Nanobody design against a SpoVG family protein from Bacillota

Target sequence: MEITDIRMNLLDNAGGVKAIGSFSLDNSFAVRGMRVMEDKKGRNFVAFPSRERANGDYEDIAFPLSKEFYHQITDAFMKEFHRKQEEMASQEQDKFQDQGQKPTEDVPKPHRGRGR

Starting nanobody, numbered sequentially along the chain: QVQLVESGGALVQPGGSLRLSCAASGFDFGPNGMRWYRQAPGKEREWVAGIYHNDAIIKYEDSVKGRFTISRDDARNTVYLQMNSLKPEDTAVYYCAKRAPDREVGEYIYWGQGTQVTVSS

Predicted structure:
């Protein structure tokens, strides 16, 4: 069974939830409600779809049945999470460099042509 | 093989405190949610507290909220239940528990053997 088509959205300031996402199995079965979370020690980890029961307990809705498949899914998700974080950081750096690049050699604010 | 071993149960007077421990082995402890249940004589086993998604989510049954604190030490594969302001109604066998996938029934709950807590004057 092959993991196909990981999709993920980064979240800003969502408390302990850093991303939400999904994956597919053999392009044929989708699992939604995956999350990348941060524990109280600042470590990021993957949480599987779960719900809160009426009494307050939590239960998983979808989960792997083996340790090997668990790590295969969570490693793939963490790889995509880091890739998305690098993409976002690169976009912020480009925006910062565009906004901070003024001609400083006694020239007033010229138009730079970058609308970031 | 999953093993959960509870300890720390004792006889205490009302208003007293106890700390229960649950040593876990045979599974990847960190990602697993851990729970405490209790069963009073003649009653159904009931969920008391849980710590989920490492320690990002912690929940308590209403009657123990503010008195009980669940925590975990991943380096020692151990979950704790600190019980303060104990009442006679807290008298029960306390069980450490985890949920695990099961191919036949979808999910199974693993239980420890339990530790007896008795609160009486």
């Amino acid at each position: 069974m092959e993991i196909t088509d990981i999709r993920m959205n980064l979240l800003d300031n969502a408390g302990g939830v850093k991303a939400i996402g999904s994956f597919s199995l053999d392009n044929s079965f989708a699992v939604r409600g995956m999350r990348v979370m941060e524990d109280k020690k600042g470590r990021n980890f993957v949480a599987f779809p779960s719900r809160e029961r009426a009494n307050g307990d939590y239960e998983d809705i979808a989960f792997p049945l083996s340790k090997e498949f668990y790590h295969q899914i969570t490693d793939a998700f963490m790889k995509e999470f880091h890739r998305k974080q690098e993409e976002m950081a690169s976009q912020e750096q480009d925006k910062f460099q565009d906004q901070g690049q003024k001609p400083t050699e006694d020239v007033p604010k010229p138009h730079r042509g970058r609308g970031r | 093989q999953v093993q959960l071993v509870e300890s720390g149960g004792a006889l205490v007077q009302p208003g007293g405190s106890l700390r229960l421990s649950c040593a876990a082995s045979g599974f990847d402890f960190g990602p697993n949610g851990m729970r405490w249940y209790r069963q009073a004589p003649g009653k159904e086993r009931e969920w008391v507290a849980g710590i989920y998604h490492n320690d990002a989510i912690i929940k308590y049954e209403d009657s123990v909220k503010g008195r009980f604190t669940i925590s975990r030490d991943d380096a020692r594969n151990t979950v704790y239940l600190q019980m303060n302001s104990l009442k006679p109604e807290d008298t029960a066998v306390y069980y450490c528990a985890k949920r695990a996938p099961d191919r036949e029934v979808g999910e199974y709950i693993y239980w420890g053997q339990g530790t007896q807590v008795t609160v009486s004057s």

All structures and effects described here are computed predictions, and binding has not been measured.

1. The first candidate has isoleucine in place of Pro31, in the binder's CDR1, and comes out level with the starting design in the prediction. Proline only grazes target Tyr70, whereas isoleucine rests against it. The pose shifts, bringing binder Ala56 against target Asp39 and Phe45 but costing binder Tyr37 its hydrogen bond to target Asp57, among other changes. Gains and losses seem to cancel, and the starting design remains the baseline.

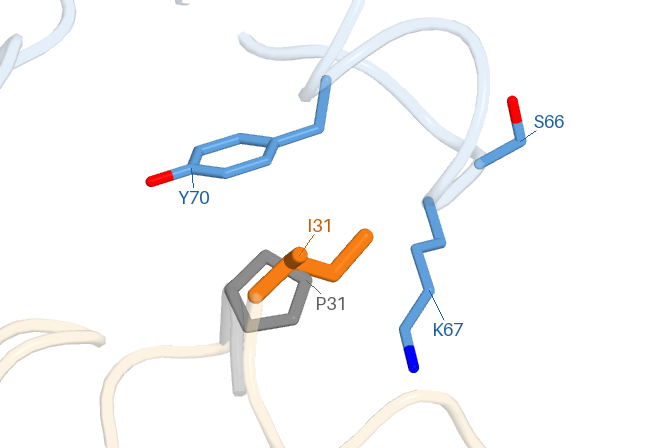
Isoleucine (orange) in place of Pro31 (gray), with target Ser66, Lys67 and Tyr70 (blue) and the old binder laid onto the new pose. The close-ups each come from a single predicted structure, whose polar contacts are dashed; only those that persist from model to model count as bonds in the text.

2. Tyrosine in place of Asp55, in CDR2, is predicted to be harmful. The aspartate lies near the like charge of target Asp39, but it also touches target Lys40 and hydrogen bonds to its backbone. The tyrosine variant cannot be placed reliably on the target, so its contacts offer no explanation. Asp55 stays.

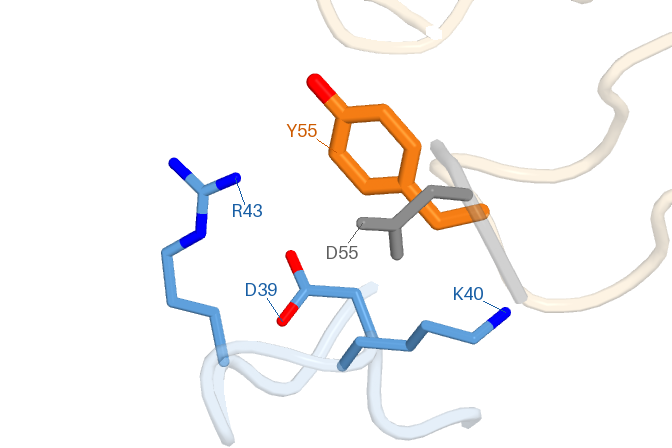
Tyrosine in place of Asp55, laid onto the earlier pose, with target Asp39, Lys40 and Arg43.

3. With histidine in place of Gly33 in CDR1 and methionine in place of His53 in CDR2, the candidate outperforms the baseline in silico. His33 hydrogen bonds to target Asp60, where glycine has no lasting contact. Met53 gives up hydrogen bonds to target Arg35 and Ser50 and lies against Arg35, Met37, Phe45, Ala47 and Tyr58, a largely nonpolar patch that plausibly suits it. Binder Arg99 loses its salt bridge to target Asp57. Neither replacement can be credited alone, and both enter the baseline.

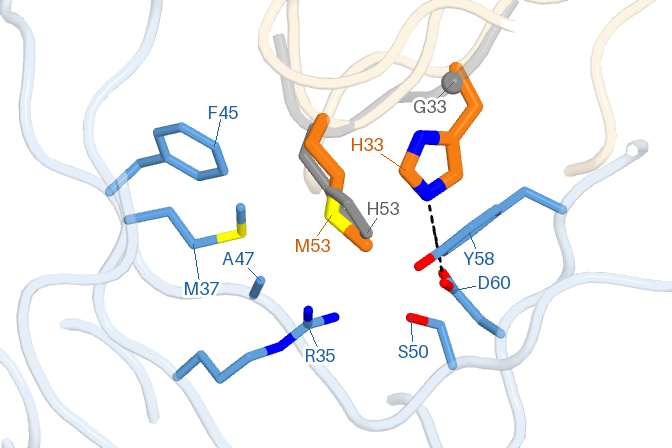
Methionine in place of His53 and histidine in place of Gly33, with target residues including Met37, Phe45, Tyr58 and Asp60.

4. Arginine in place of Tyr52, together with proline in place of Met53, comes out far behind in the prediction. In the baseline, binder Tyr52 hydrogen bonds to target Asp57 and the backbone of Tyr58, while Met53 covers the nonpolar patch. The variant has no dependable pose. Losing the aromatic ring or constraining CDR2 with proline could each be responsible, and both replacements are dropped.

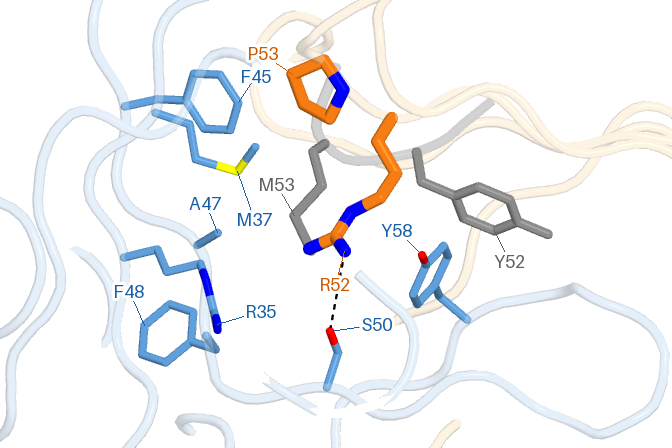
Arginine in place of Tyr52 and proline in place of Met53, with target residues including Met37, Phe45 and Tyr58.

5. The predicted effect of glutamine in place of Glu107, in CDR3, is positive. Glutamate has no stable target contact in the baseline, whereas glutamine settles against target Phe63. A neutral amide of similar size is probably easier to accommodate beside an aromatic ring and the acidic target residues Glu59 and Asp60. Gln107 is carried forward.

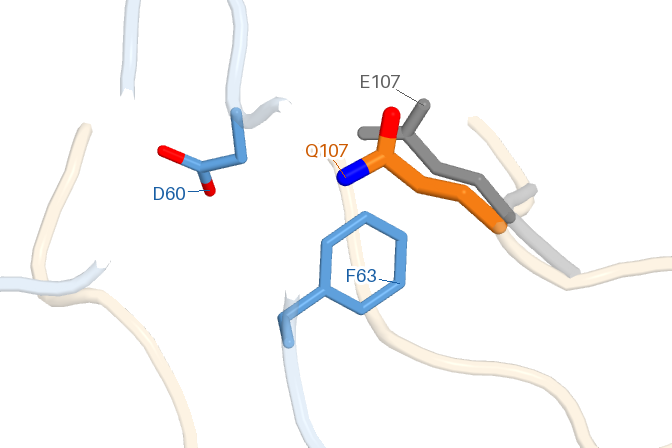
Glutamine in place of Glu107, with target Asp60 and Phe63.

6. Phenylalanine in place of Met53 underperforms the baseline in silico. The ring keeps contact with target Met37, Phe45 and Ala47 and exchanges Arg35 for Tyr58. Over in CDR1, binder Asp28 loses its salt bridge to target Lys67, and binder Phe29 leaves target Leu65 and Ser66. These losses may outweigh the gains, which include a restored salt bridge from binder Arg99 to target Asp57. The baseline is unchanged.

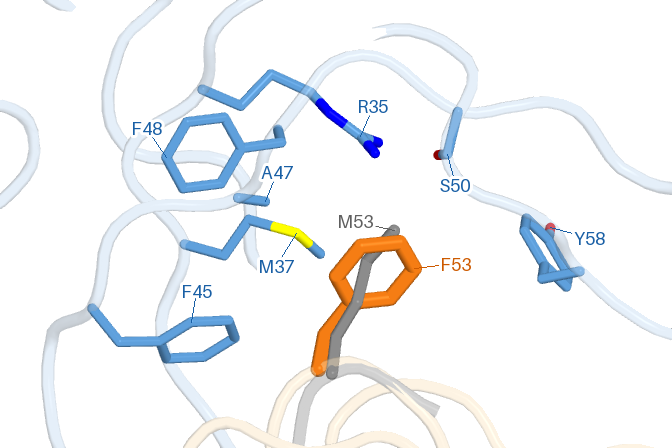
Phenylalanine in place of Met53, with target residues including Arg35, Met37, Phe45 and Tyr58.

7. Lysine in place of Gly106, in CDR3, is predicted to be very harmful. Glycine lightly brushes target Phe63 and Leu65, while lysine finds no lasting partner. The pose moves, and binder Pro101 comes away from target Leu65. A long, charged side chain probably fits poorly where the loop approaches this hydrophobic surface, and Gly106 is retained.

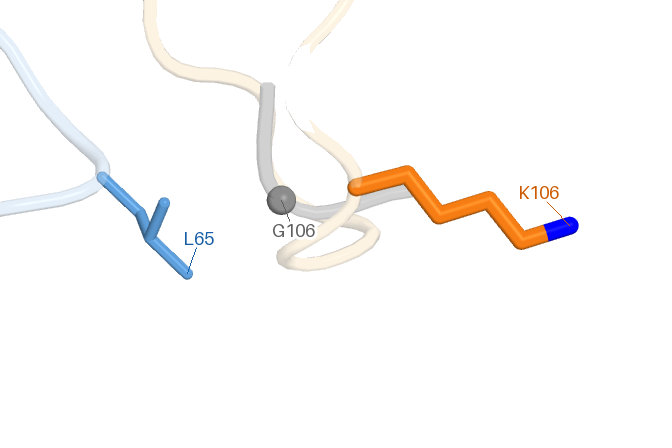
Lysine in place of Gly106, with target Leu65.

8. The candidate with lysine in place of Pro31 comes out far behind in the prediction. Proline now sits against target Asp60, but lysine goes to target Tyr70 instead of pairing with that acid. The salt bridge from binder Asp28 to target Lys67 disappears, as do the contacts of binder Phe29 with target Leu65 and Ser66. Since isoleucine is tolerated here in the starting design, the trouble may lie more with lysine than with losing proline. Pro31 stays.

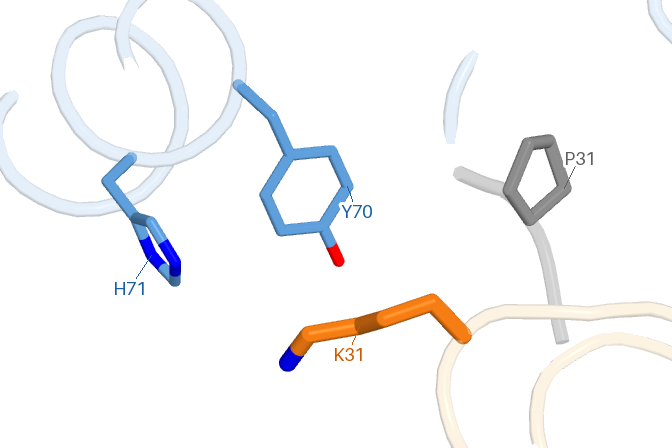
Lysine in place of Pro31, with target Tyr70 and His71 and the old binder laid onto the new pose.

9. Histidine in place of Asn54, in CDR2, has a negative predicted effect. Asparagine hydrogen bonds to target Asp39 and touches Phe45, and histidine keeps only the Phe45 contact. Binder Asp28 again parts from target Lys67, and binder Phe29 from target Leu65 and Ser66, so the cost may arise in CDR1 as much as at the replaced residue. The replacement is not kept.

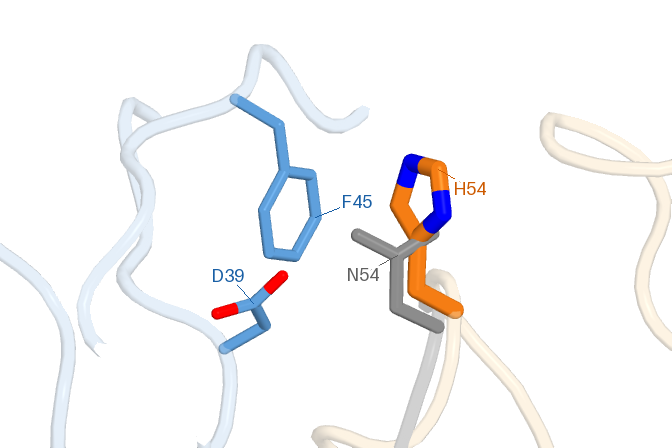
Histidine in place of Asn54, with target Asp39 and Phe45.

10. With serine in place of Gln107, the design underperforms in silico. Serine seems too short to cover target Phe63 as glutamine does, and only just reaches it. The binder's framework residue Trp47 also loses its hydrogen bond to target Asp57. Gln107 remains, and its benefit appears to involve reach as well as neutrality.

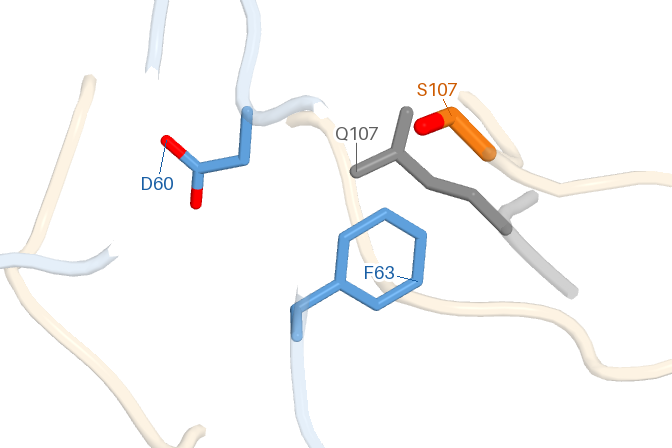
Serine in place of Gln107, with target Asp60 and Phe63.

11. Valine in place of Ala56, in CDR2, is predicted to be helpful. Alanine only skims target Met37 and Glu38, whereas valine nestles against Met37, Asp39 and Phe45. Its branched side chain probably fills spare room at the edge of the nonpolar patch. Although binder Lys59 loses contact with target Gly56, this candidate becomes the baseline.

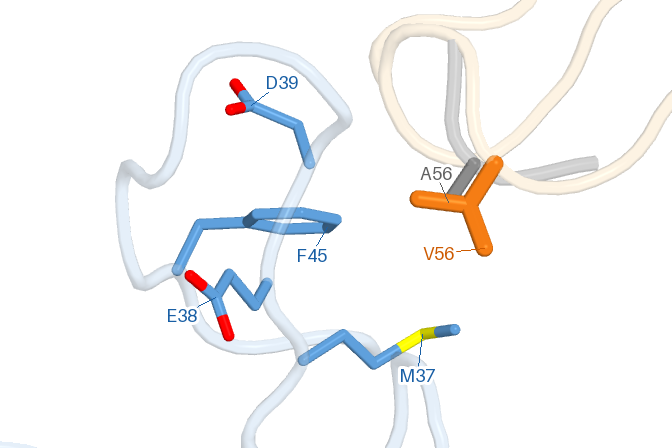
Valine in place of Ala56, with target Met37, Glu38, Asp39 and Phe45.

12. Tyrosine in place of Phe29, combined with histidine in place of Asn54, is predicted to be harmless but brings no gain. Tyr29 keeps the contacts with target Ser66, Lys67 and Tyr70 and loses Leu65. His54 again lacks the hydrogen bond to target Asp39, so that bond appears dispensable in this setting. Either Tyr29 or the binder's newly acquired Val56 could explain the difference from candidate 9. The baseline stands.

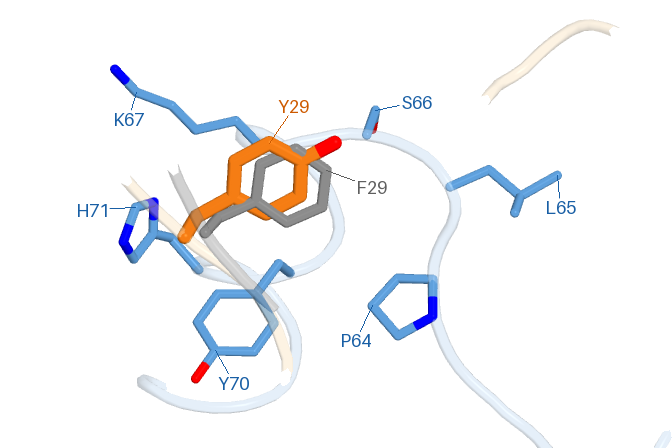
Tyrosine in place of Phe29, with target residues including Leu65, Ser66, Lys67 and Tyr70.

13. Pairing tyrosine in place of Phe29 with histidine in place of Met53 leaves the prediction about the same. Tyr29 once more gives up target Leu65. His53 preserves methionine's contacts with target Met37, Phe45 and Ala47, reaches Tyr58 and hydrogen bonds to Arg35. The replacements may each be neutral or may offset one another, and neither is adopted.

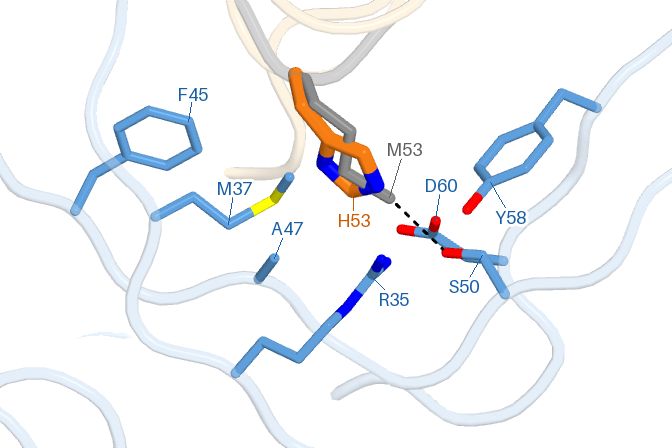
Histidine in place of Met53, with target residues including Arg35, Met37, Phe45 and Tyr58.

14. Asparagine in place of Phe29 and histidine in place of Gly30 together have a strongly negative predicted effect. Phenylalanine spans target Leu65, Ser66, Lys67 and Tyr70, while asparagine touches only Tyr70. His30 makes a backbone hydrogen bond to that tyrosine, which glycine merely grazes. Elsewhere, hydrogen bonds from binder His33 and Tyr52 to target Asp60 and Tyr58, respectively, are lost. Removing the aromatic ring is a plausible cause, though losing glycine's flexibility may also matter. Both replacements are discarded.

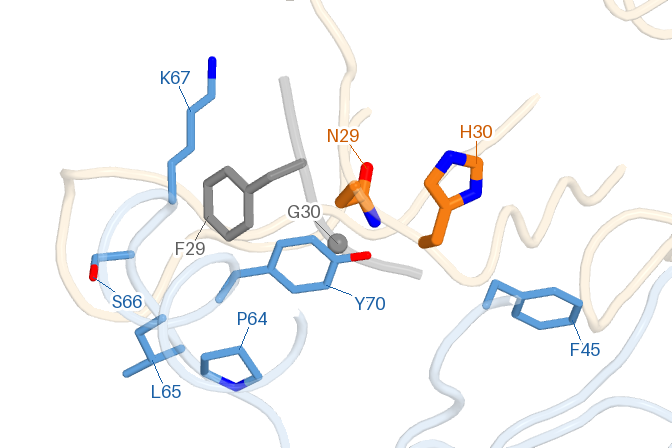
Asparagine in place of Phe29 and histidine in place of Gly30, with target residues including Leu65, Ser66, Lys67 and Tyr70.

15. The candidate with phenylalanine in place of Met53 and valine in place of Ala100 comes out ahead in the prediction. Phe53 adds target Tyr58 to the contacts with Met37, Phe45 and Ala47, this time without losses in CDR1, and binder Lys59 regains target Gly56. Position 100, in CDR3, has no persistent target contact with either side chain. Because Phe53 alone is unfavorable in candidate 6, the gain may depend on an indirect effect of Val100 or on the presence of Val56. Both replacements join the baseline.

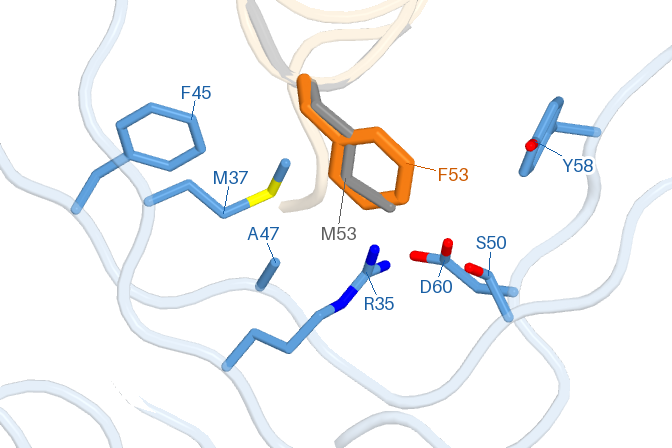
Phenylalanine in place of Met53, with target residues including Met37, Phe45, Ala47 and Tyr58.

16. Glycine in place of His33, a return to the starting residue, performs on a par with the baseline in silico. The hydrogen bond to target Asp60 disappears, and binder Lys59 gains a packing contact with target Glu52. The histidine therefore seems to add little in this background, though the baseline keeps it.

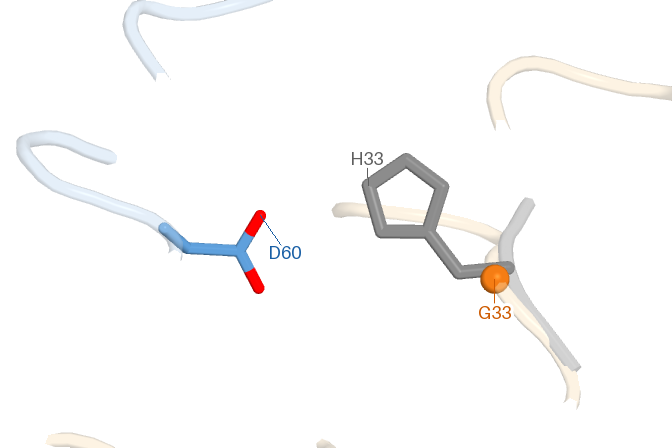
Glycine in place of His33, with target Asp60.

The best design overall is candidate 15, which far outperforms the starting nanobody in silico and has a confidently predicted interface. It differs from the start by His33, Phe53, Val56, Val100 and Gln107.

Final sequence: QVQLVESGGALVQPGGSLRLSCAASGFDFGPNHMRWYRQAPGKEREWVAGIYFNDVIIKYEDSVKGRFTISRDDARNTVYLQMNSLKPEDTAVYYCAKRVPDREVGQYIYWGQGTQVTVSS

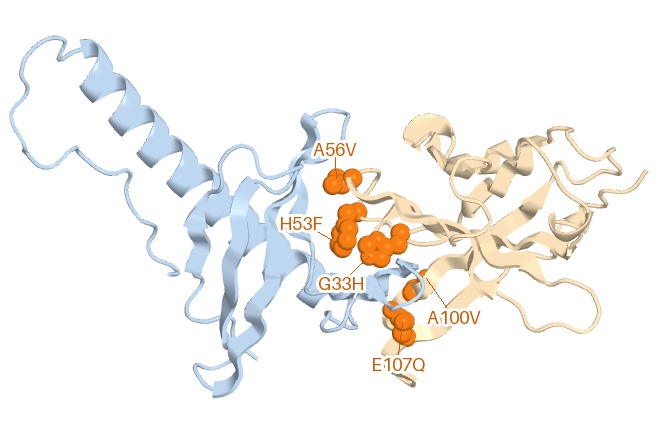
The final complex, with the target in pale blue, the binder in pale orange and the side chains that differ from the start as orange spheres.

The predictions favor a binder that covers the target's nonpolar surfaces with all three loops. In CDR2, valine at 56 and a sizeable side chain at 53 suit the patch around target Met37, Phe45 and Ala47, with phenylalanine at 53 favored only in the design that also has Val56 and Val100. In CDR1, an aromatic residue at 29 lies along target Ser66, Lys67 and Tyr70, beside the salt bridge from binder Asp28 to target Lys67. In CDR3, Pro101 covers target Phe63 and Leu65, and position 107 does best with the length and neutrality of glutamine.

Polar contacts complete the modelled interface. Binder Arg35, Trp47 and Tyr52 converge on target Asp57, while binder Lys59 and Asp74 pair with target Glu52 and Arg43, respectively, although none of these binder positions is varied alone. The hydrogen bonds from binder His33 and Asn54 appear more expendable, depending on the background.

On the binder, the predictions argue against lysine at 31 or 106, tyrosine at 55, glutamate or serine at 107, and histidine at 54 as a lone replacement. They also disfavor Arg52 with Pro53 and Asn29 with His30. More broadly, they favor added packing that leaves the existing CDR1 and CDR3 contacts in place.